# Changing an antibody Fv against an Immunity protein 35 domain-containing protein

Target, an Immunity protein 35 domain-containing protein from Pseudomonadota: MLTYNQALKLAETWCHVLCGDGVEIVINKVIKKPYGWIFFYQNSTFLTSDDYQHALIGNAPIIIDRINGEIRVTGTSKSLSEYLTDYEATIPKARLDLSLPNEP

Starting Fv (heavy chain H: and light chain L:, each numbered sequentially; target residues carry no prefix): VH: DVQLKQSGSSLVQPSQSLSVTCTVSGFPSADDDTHWVRQSPGKGLEWLGVIEFDGQTTYNAAFISRLSITKDNSKSQVFFKMNSLQARDTAIYYCAREVELRPGLFAMAYWGQGTSVTVSS VL: DIQVTQTPSSLSASLGGKVTITCKTSQDIRKYFAWYQHKPGKGPRLLIHYTKFLQPGIPSRFSGSGSGRDYSFSISNLEPEDIATYYCLQTYSPDTFGGGTKLEIK

This is the structural model for those sequences.
């Protein structure tokens, strides 16, 4: 199973590849689940300057699977809670009963 | 505009429990977290804990043995319970709603009116 | 466990003057930092989040800055309504308030 630091590295790499070099994970808003983590992300220049020209808009949080590192993008057409409910309906009960991942 | 309304003030005997209800209205997001904070005469503001939108909780280590935060999403209510109160727990207790203020940035921007709790000595 | 040291514990300043309050943290918190105003009989009021972003309705004479372990908050052009206690908050995880600064204006 992945550690938090491995999942974070995957999330950072995903952001770099799909969003470009100036994107970072919002590290104080990581949601833990028995099946993994949900990461938020934003443009680094926006986080430091409040310049909406650099803001990511429509950037949906991503889910990283604890077992294999599979990445699933949520969406913006409904709440995060609704996206997570839908995703969790696809997860075997035994995995939903696991303890939360330890953080570093 | 989100509003938080807390249940009324309490006079509590030593060793008894405190229960406070925070009712959220005014178009709250289903994804928001609710925090509890107290203000005591000697210590100022103290963060007590949070219940996340999905029901997960994190508590201040100094209070974890006697603190319970729960919620009922169907009623838009968050419940705070603290056991074994002593005189030093006399304080004003606040609920606060953490919301997204800028894309990716969150803060406790909406606060209840406070619940004044007096523990008789 | 993240410790937050807020200084000074109290301040006295003249109308129209400037004050600065500092908070130091026990580790780098990457600018996940906020400032609150607290007046008797009212709930805390968020002034600044993520080190420097003012809330709507907060005058531009309030400002925040910092990085790493060192954060500061300033009020310029002091007005009578600024009499309050001010608190910093680290929000890296878990949340921790500073000890507060009571501001008086002479």

All structures were computed, and each change's effect was inferred from a model's scoring of the interface, not measured.

## 1. H:P103A and L:K31R

In CDR-H3, H:P103 lay against F46 and Y52 and hydrogen-bonded to Q42 through its backbone, while L:K31 in CDR-L1 grazed T48. Predicted binding was stronger, and this variant became the running best. Alanine kept the hydrogen bond, and L:R31 only brushed L47 and T48. H:R102 moved from D50 onto Y52, possibly using space the proline had vacated.

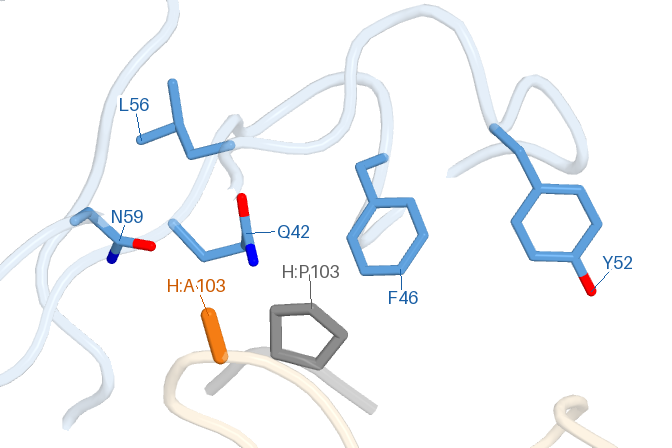
H:P103A near Q42, F46 and Y52, with the old side chain gray, the new one orange and target residues blue. The close-ups each come from a single predicted structure, whose polar contacts are dashed; the text follows the consensus of the predictions, so the two can differ.

## 2. H:F53N and H:F106N

H:F53 in CDR-H2 rested on I31, S81 and L84, and H:F106 in CDR-H3 on K29 and F40. Predicted affinity was far lower than for the running best. The model could not place the antibody reliably, probably because small, polar asparagines could not cover these largely nonpolar patches.

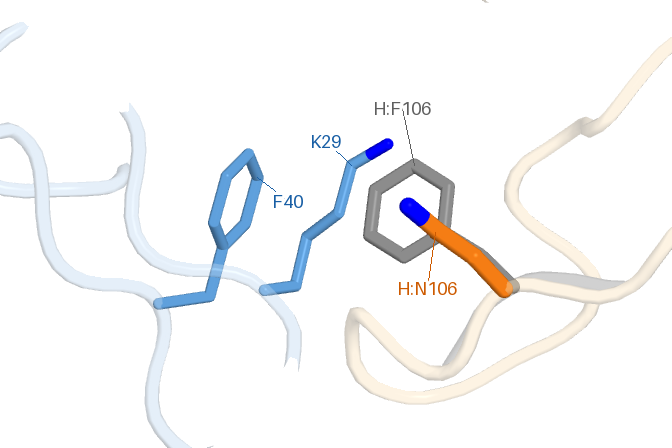
H:F106N beside K29 and F40, laid onto the earlier pose.

## 3. H:F53R, H:R102W and L:Y50I

H:F53 covered the I31 patch, H:R102 touched F46 and Y52, and L:Y50 in CDR-L2 met L47. The variant was inferior by the score. Tryptophan added contact with A55, but arginine found no lasting partner and isoleucine hardly reached L47. Losing two rings may have outweighed gaining one.

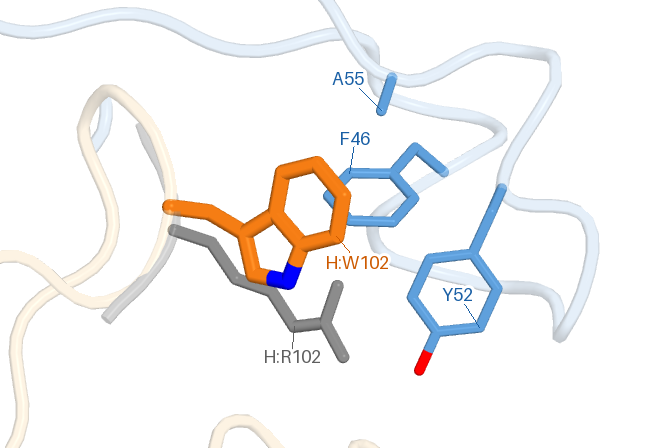
H:R102W with F46, Y52 and A55.

## 4. H:Q56D and H:A103Q

H:Q56 in CDR-H2 hydrogen-bonded to the K32 backbone, and the H:A103 backbone to Q42. The changes were expected to hurt. H:Q103 kept its bond and added one to the N59 backbone, whereas the shorter H:D56 lost K32 and merely skimmed L100. These contacts did not clearly explain the decline.

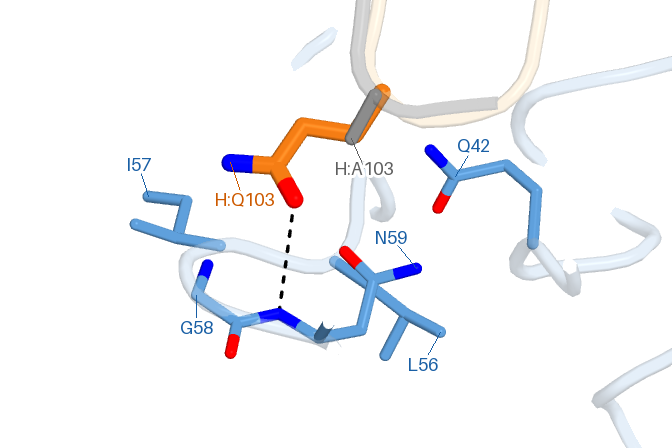
H:A103Q near Q42, L56, I57 and N59.

## 5. L:Y32K and L:Y50K

L:Y32 in CDR-L1 lay along V26, I27 and N28, hydrogen-bonding to the I27 backbone, and L:Y50 covered L47. Predicted binding was much weaker. No dependable pose emerged, perhaps because two flexible, charged side chains now faced mostly uncharged surface.

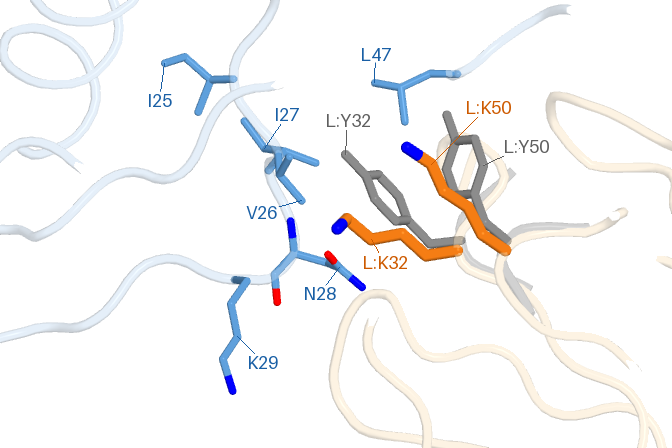
L:Y32K and L:Y50K near V26, I27, N28 and L47, laid onto the earlier pose.

## 6. H:F53I and L:R31V

H:F53 spanned I31, S81 and L84, while L:R31 lightly touched L47 and T48. The score placed this variant far below the running best. Valine settled against L47 and T48, but isoleucine held only I31. The neighboring H:A30–S81 hydrogen bond and H:D54–K33 salt bridge also disappeared, suggesting that the ring had steadied this region.

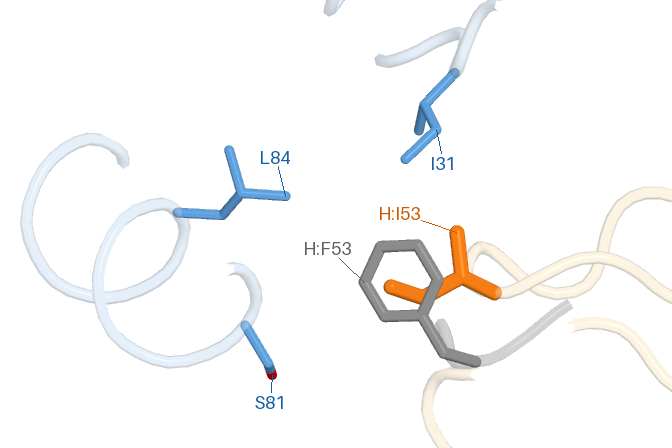
H:F53I with I31, S81 and L84.

## 7. H:A103I, H:F106L and L:R30S

H:A103 bonded to Q42, H:F106 contacted K29 and F40, and L:R30 in CDR-L1 paired with E24. Predicted affinity fell sharply. The antibody shifted: isoleucine traded Q42 for F46, leucine lost F40, and serine made no persistent contact. CDR-H1 also lost contacts with L80 and S81, so disruption near the center apparently spread outward.

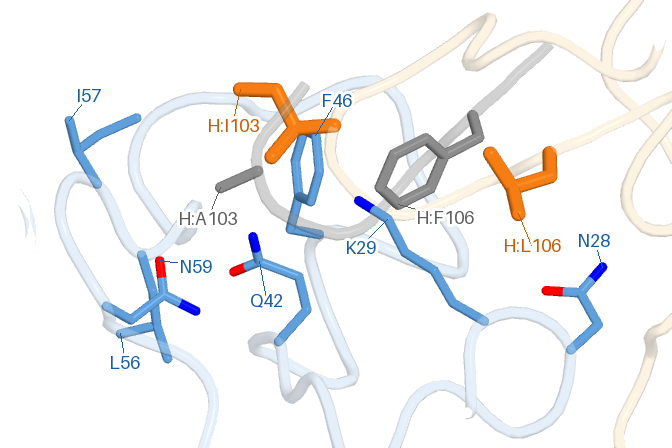
H:A103I and H:F106L near K29, Q42 and F46.

## 8. H:D31H and H:G104D

H:D31 in CDR-H1 touched S79 and L80 and hydrogen-bonded to the L80 and S81 backbones and the S81 side chain. H:G104 in CDR-H3 sat just within reach of V26 and F40. The pair was expected to hurt greatly, and the modelled pose became uncertain. Aspartate suits the exposed backbone NH groups at a helix start, which histidine probably served poorly. A charge beside V26 and F40 may also have been costly.

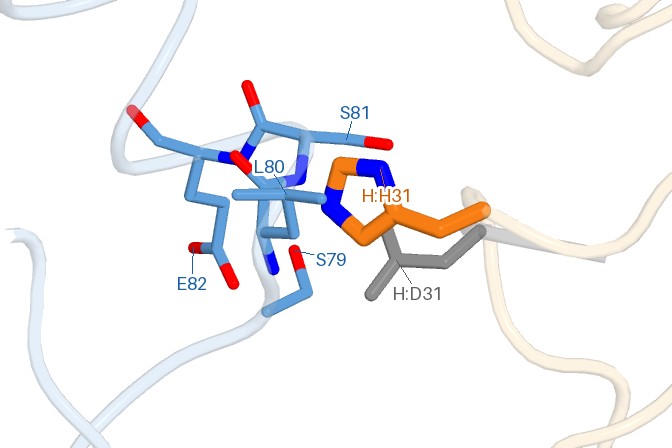
H:D31H near S79, L80 and S81, laid onto the earlier pose.

## 9. L:Y32M and L:T91R

L:Y32 contacted V26, I27 and N28, and L:T91 in CDR-L3 hydrogen-bonded to N28. The variant was markedly inferior by the score. Methionine preserved the packing but not the I27 hydrogen bond, and arginine scarcely met N28. The long arginine plausibly fitted badly where threonine had made short polar contacts.

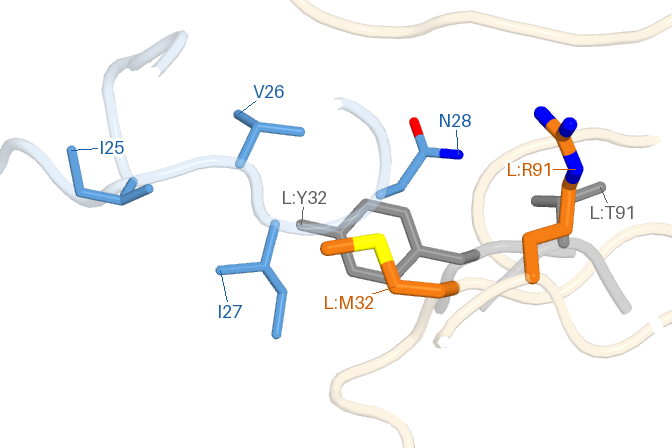
L:Y32M and L:T91R with V26, I27 and N28.

## 10. H:L105R, L:F53Y and L:Y92I

H:L105 in CDR-H3 touched L47, L:F53 in CDR-L2 met F46 and Y52, and L:Y92 in CDR-L3 rested on I27. Predicted binding was weaker. Arginine paired with D50, tyrosine hydrogen-bonded to the backbone from L47 to D50, and isoleucine retained I27. The new bonds apparently did not offset losses elsewhere, including the H:E98–K29 salt bridge.

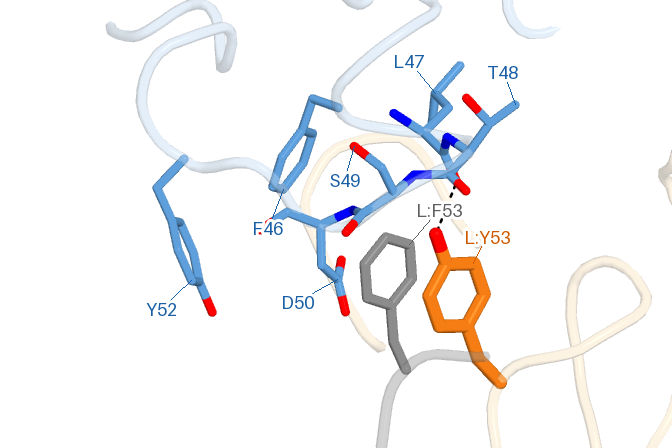
L:F53Y beside F46, L47, T48, S49 and D50.

## 11. H:Q56R and H:R102F

H:Q56 bonded to the K32 backbone, and H:R102 lay against F46 and Y52. These changes were expected to help, and the variant became the running best. Phenylalanine contacted F46, Y52 and A55, as tryptophan had in variant 3, while H:R56 reached L100 despite the like charge of nearby K32. An aromatic ring probably suited the aromatic patch, although neither change was tested alone.

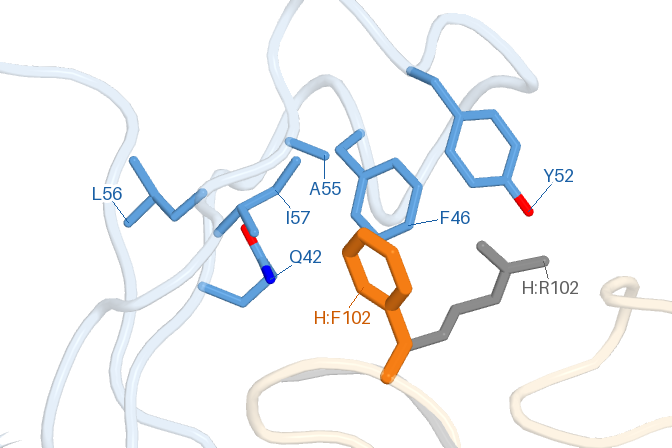
H:R102F with F46, Y52 and A55.

## 12. H:D31L, H:F53I and L:F53L

H:D31 hydrogen-bonded to L80 and S81, H:F53 covered I31, S81 and L84, and L:F53 touched F46 and L47. Predicted affinity was far lower. L:L53 met F46 and D50, but H:I53 lost steady contact and H:L31 merely leaned on L80. Leucine's side chain cannot accept hydrogen bonds, which likely loosened the hold on this helix.

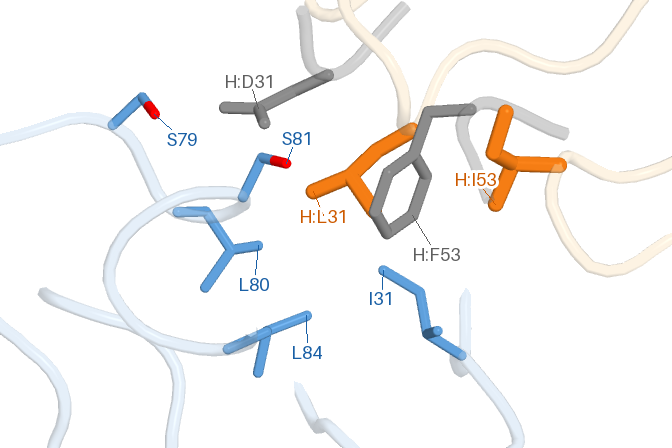
H:D31L and H:F53I near I31, L80, S81 and L84.

## 13. L:Y32G, L:F53L and L:S93T

L:Y32 lay along V26, I27 and N28, L:F53 touched F46 and L47, and L:S93 in CDR-L3 had no regular partner. The variant was superior by the score and became the running best. Glycine only grazed N28, leucine contacted F46, L47 and D50, and threonine stayed unengaged. H:A103 gained a backbone bond to N59, H:L105 reached V26, and L:R30 switched from E24 to E12. Removing bulk may have let the loops reseat. Evidently the tyrosine was dispensable here.

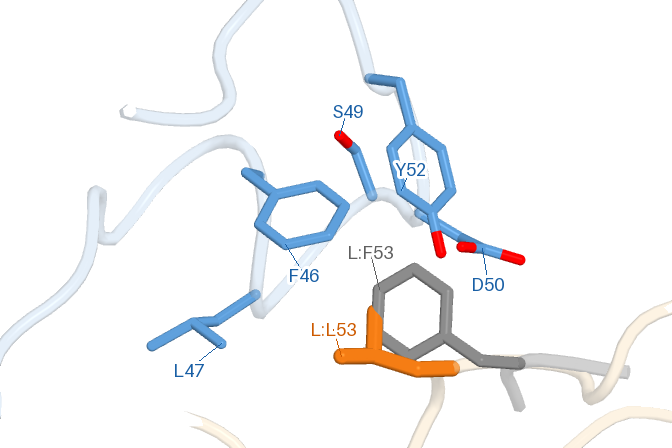
L:F53L with F46, L47 and D50.

## 14. H:F106Y and L:R30K

H:F106 contacted K29 and F40, while L:R30 touched I27 and paired with E12. Predicted binding was essentially unchanged, so the running best stood. Tyrosine kept both contacts, and lysine kept I27 but lost E12. The ring seemed to matter more than that salt bridge.

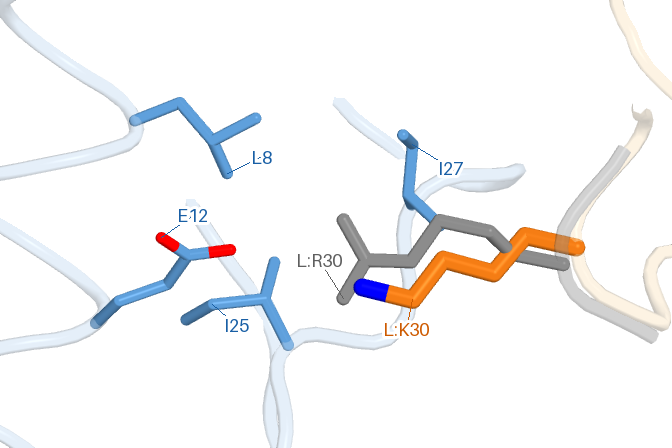
L:R30K near E12 and I27.

## 15. H:D54Q and H:F106E

H:D54 in CDR-H2 formed a salt bridge with K33, and H:F106 rested on K29 and F40. By the score, this variant was far inferior, and its placement was unreliable. Glutamine lacked the charge for K33, while glutamate, though complementary to K29, presumably could not replace a ring against F40.

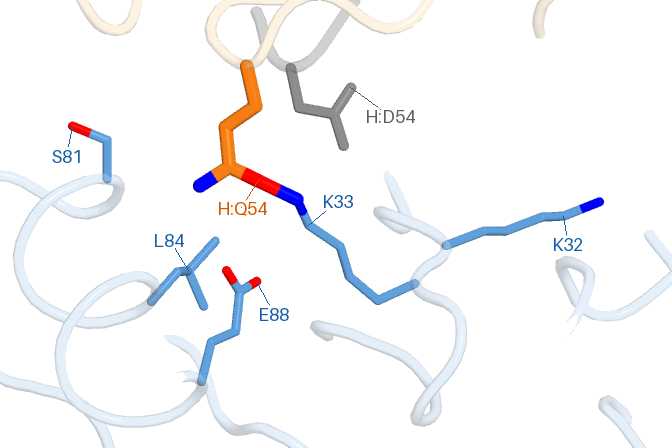
H:D54Q near K32 and K33.

## 16. H:F53L and H:L105S

H:F53 touched I31 and L84, and H:L105 nestled among V26, F46 and L47. Predicted binding weakened greatly. Neither replacement maintained contact, and CDR-H1 lost bonds to L80 and S81. Serine was probably too small and polar for its site, while leucine seemed to lack the ring's reach.

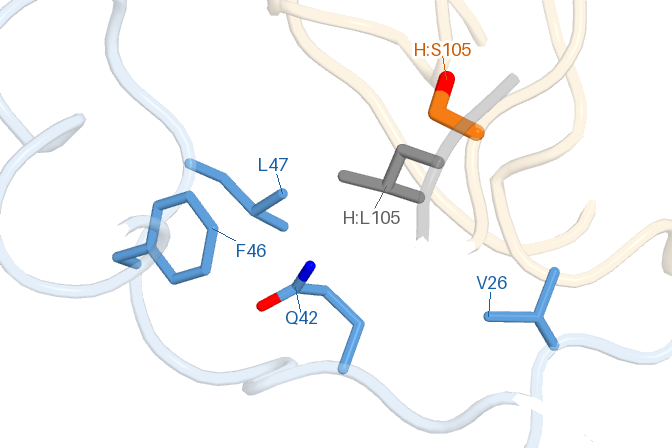
H:L105S near V26, F46 and L47.

## 17. H:D31E and L:G32F

H:D31 bonded to the L80 and S81 backbones, and L:G32 barely met N28. The changes were expected to hurt substantially. Phenylalanine contacted V26 and N28. Glutamate kept a bond to S81 but left the backbone and paired with K33, which H:D54 lost. Its extra methylene apparently spoiled the geometry despite the conserved charge.

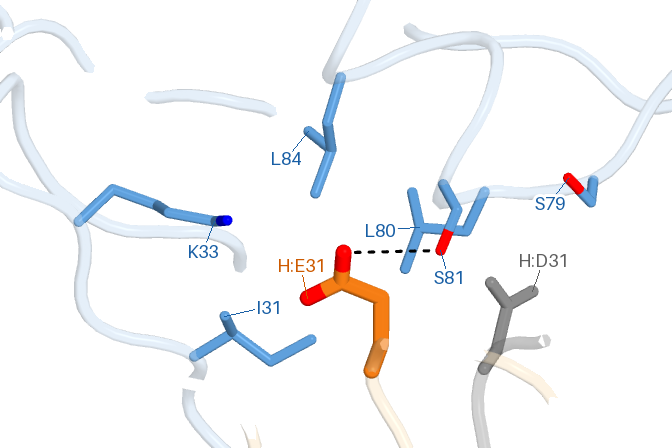
H:D31E with K33, L80, S81 and L84.

## 18. H:D54E and L:Y50R

H:D54 paired with K33, and L:Y50 covered V26, N28 and L47. Predicted affinity was lower, leaving the running best in place. Glutamate lost the salt bridge, and arginine gained one with E24 but kept only L47 of its former partners. Fit seemed to count for more than charge alone.

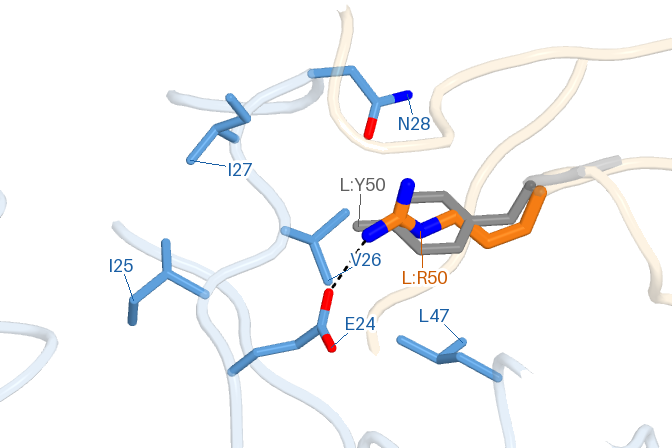
L:Y50R near E24, V26, N28 and L47.

## The best design and what the target favors

Variant 13 was best overall, with a confidently modelled interface and far stronger predicted binding than the start. It carried H:Q56R, H:R102F, H:P103A, L:K31R, L:Y32G, L:F53L and L:S93T.

Final sequence: VH: DVQLKQSGSSLVQPSQSLSVTCTVSGFPSADDDTHWVRQSPGKGLEWLGVIEFDGRTTYNAAFISRLSITKDNSKSQVFFKMNSLQARDTAIYYCAREVELFAGLFAMAYWGQGTSVTVSS VL: DIQVTQTPSSLSASLGGKVTITCKTSQDIRRGFAWYQHKPGKGPRLLIHYTKLLQPGIPSRFSGSGSGRDYSFSISNLEPEDIATYYCLQTYTPDTFGGGTKLEIK

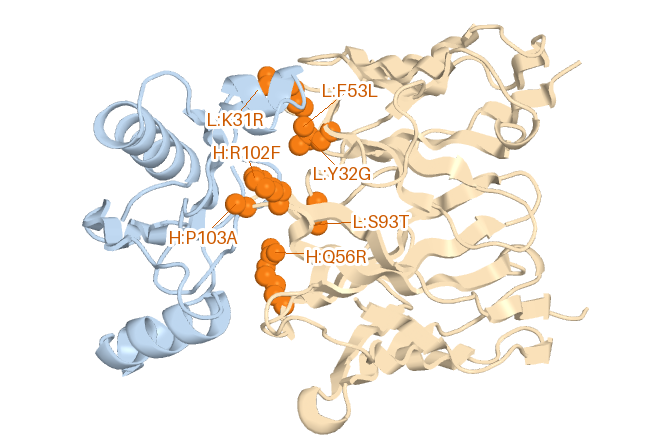
The final complex, with the target pale blue, the binder pale orange and changed side chains as orange spheres.

Because changes always came in groups, individual preferences remained inferences. The predictions favored aromatic rings at H:53 against I31 and L84, H:102 against F46 and Y52, H:106 against K29 and F40, and L:50 against V26 and L47. They also favored leucine at H:105 and L:53 beside F46 and L47, and small residues at H:103 and L:32.

The polar anchors were H:D31 at the L80–S81 backbone, H:D54 at K33, H:D33 and H:E98 at K29, and L:T91 at N28. Variants that lengthened H:D31 or H:D54, enlarged H:A103, or replaced the rings at H:53, H:106 or L:50 with nonaromatic side chains all fared worse. The predictions favored keeping this close fit over adding salt bridges at its expense.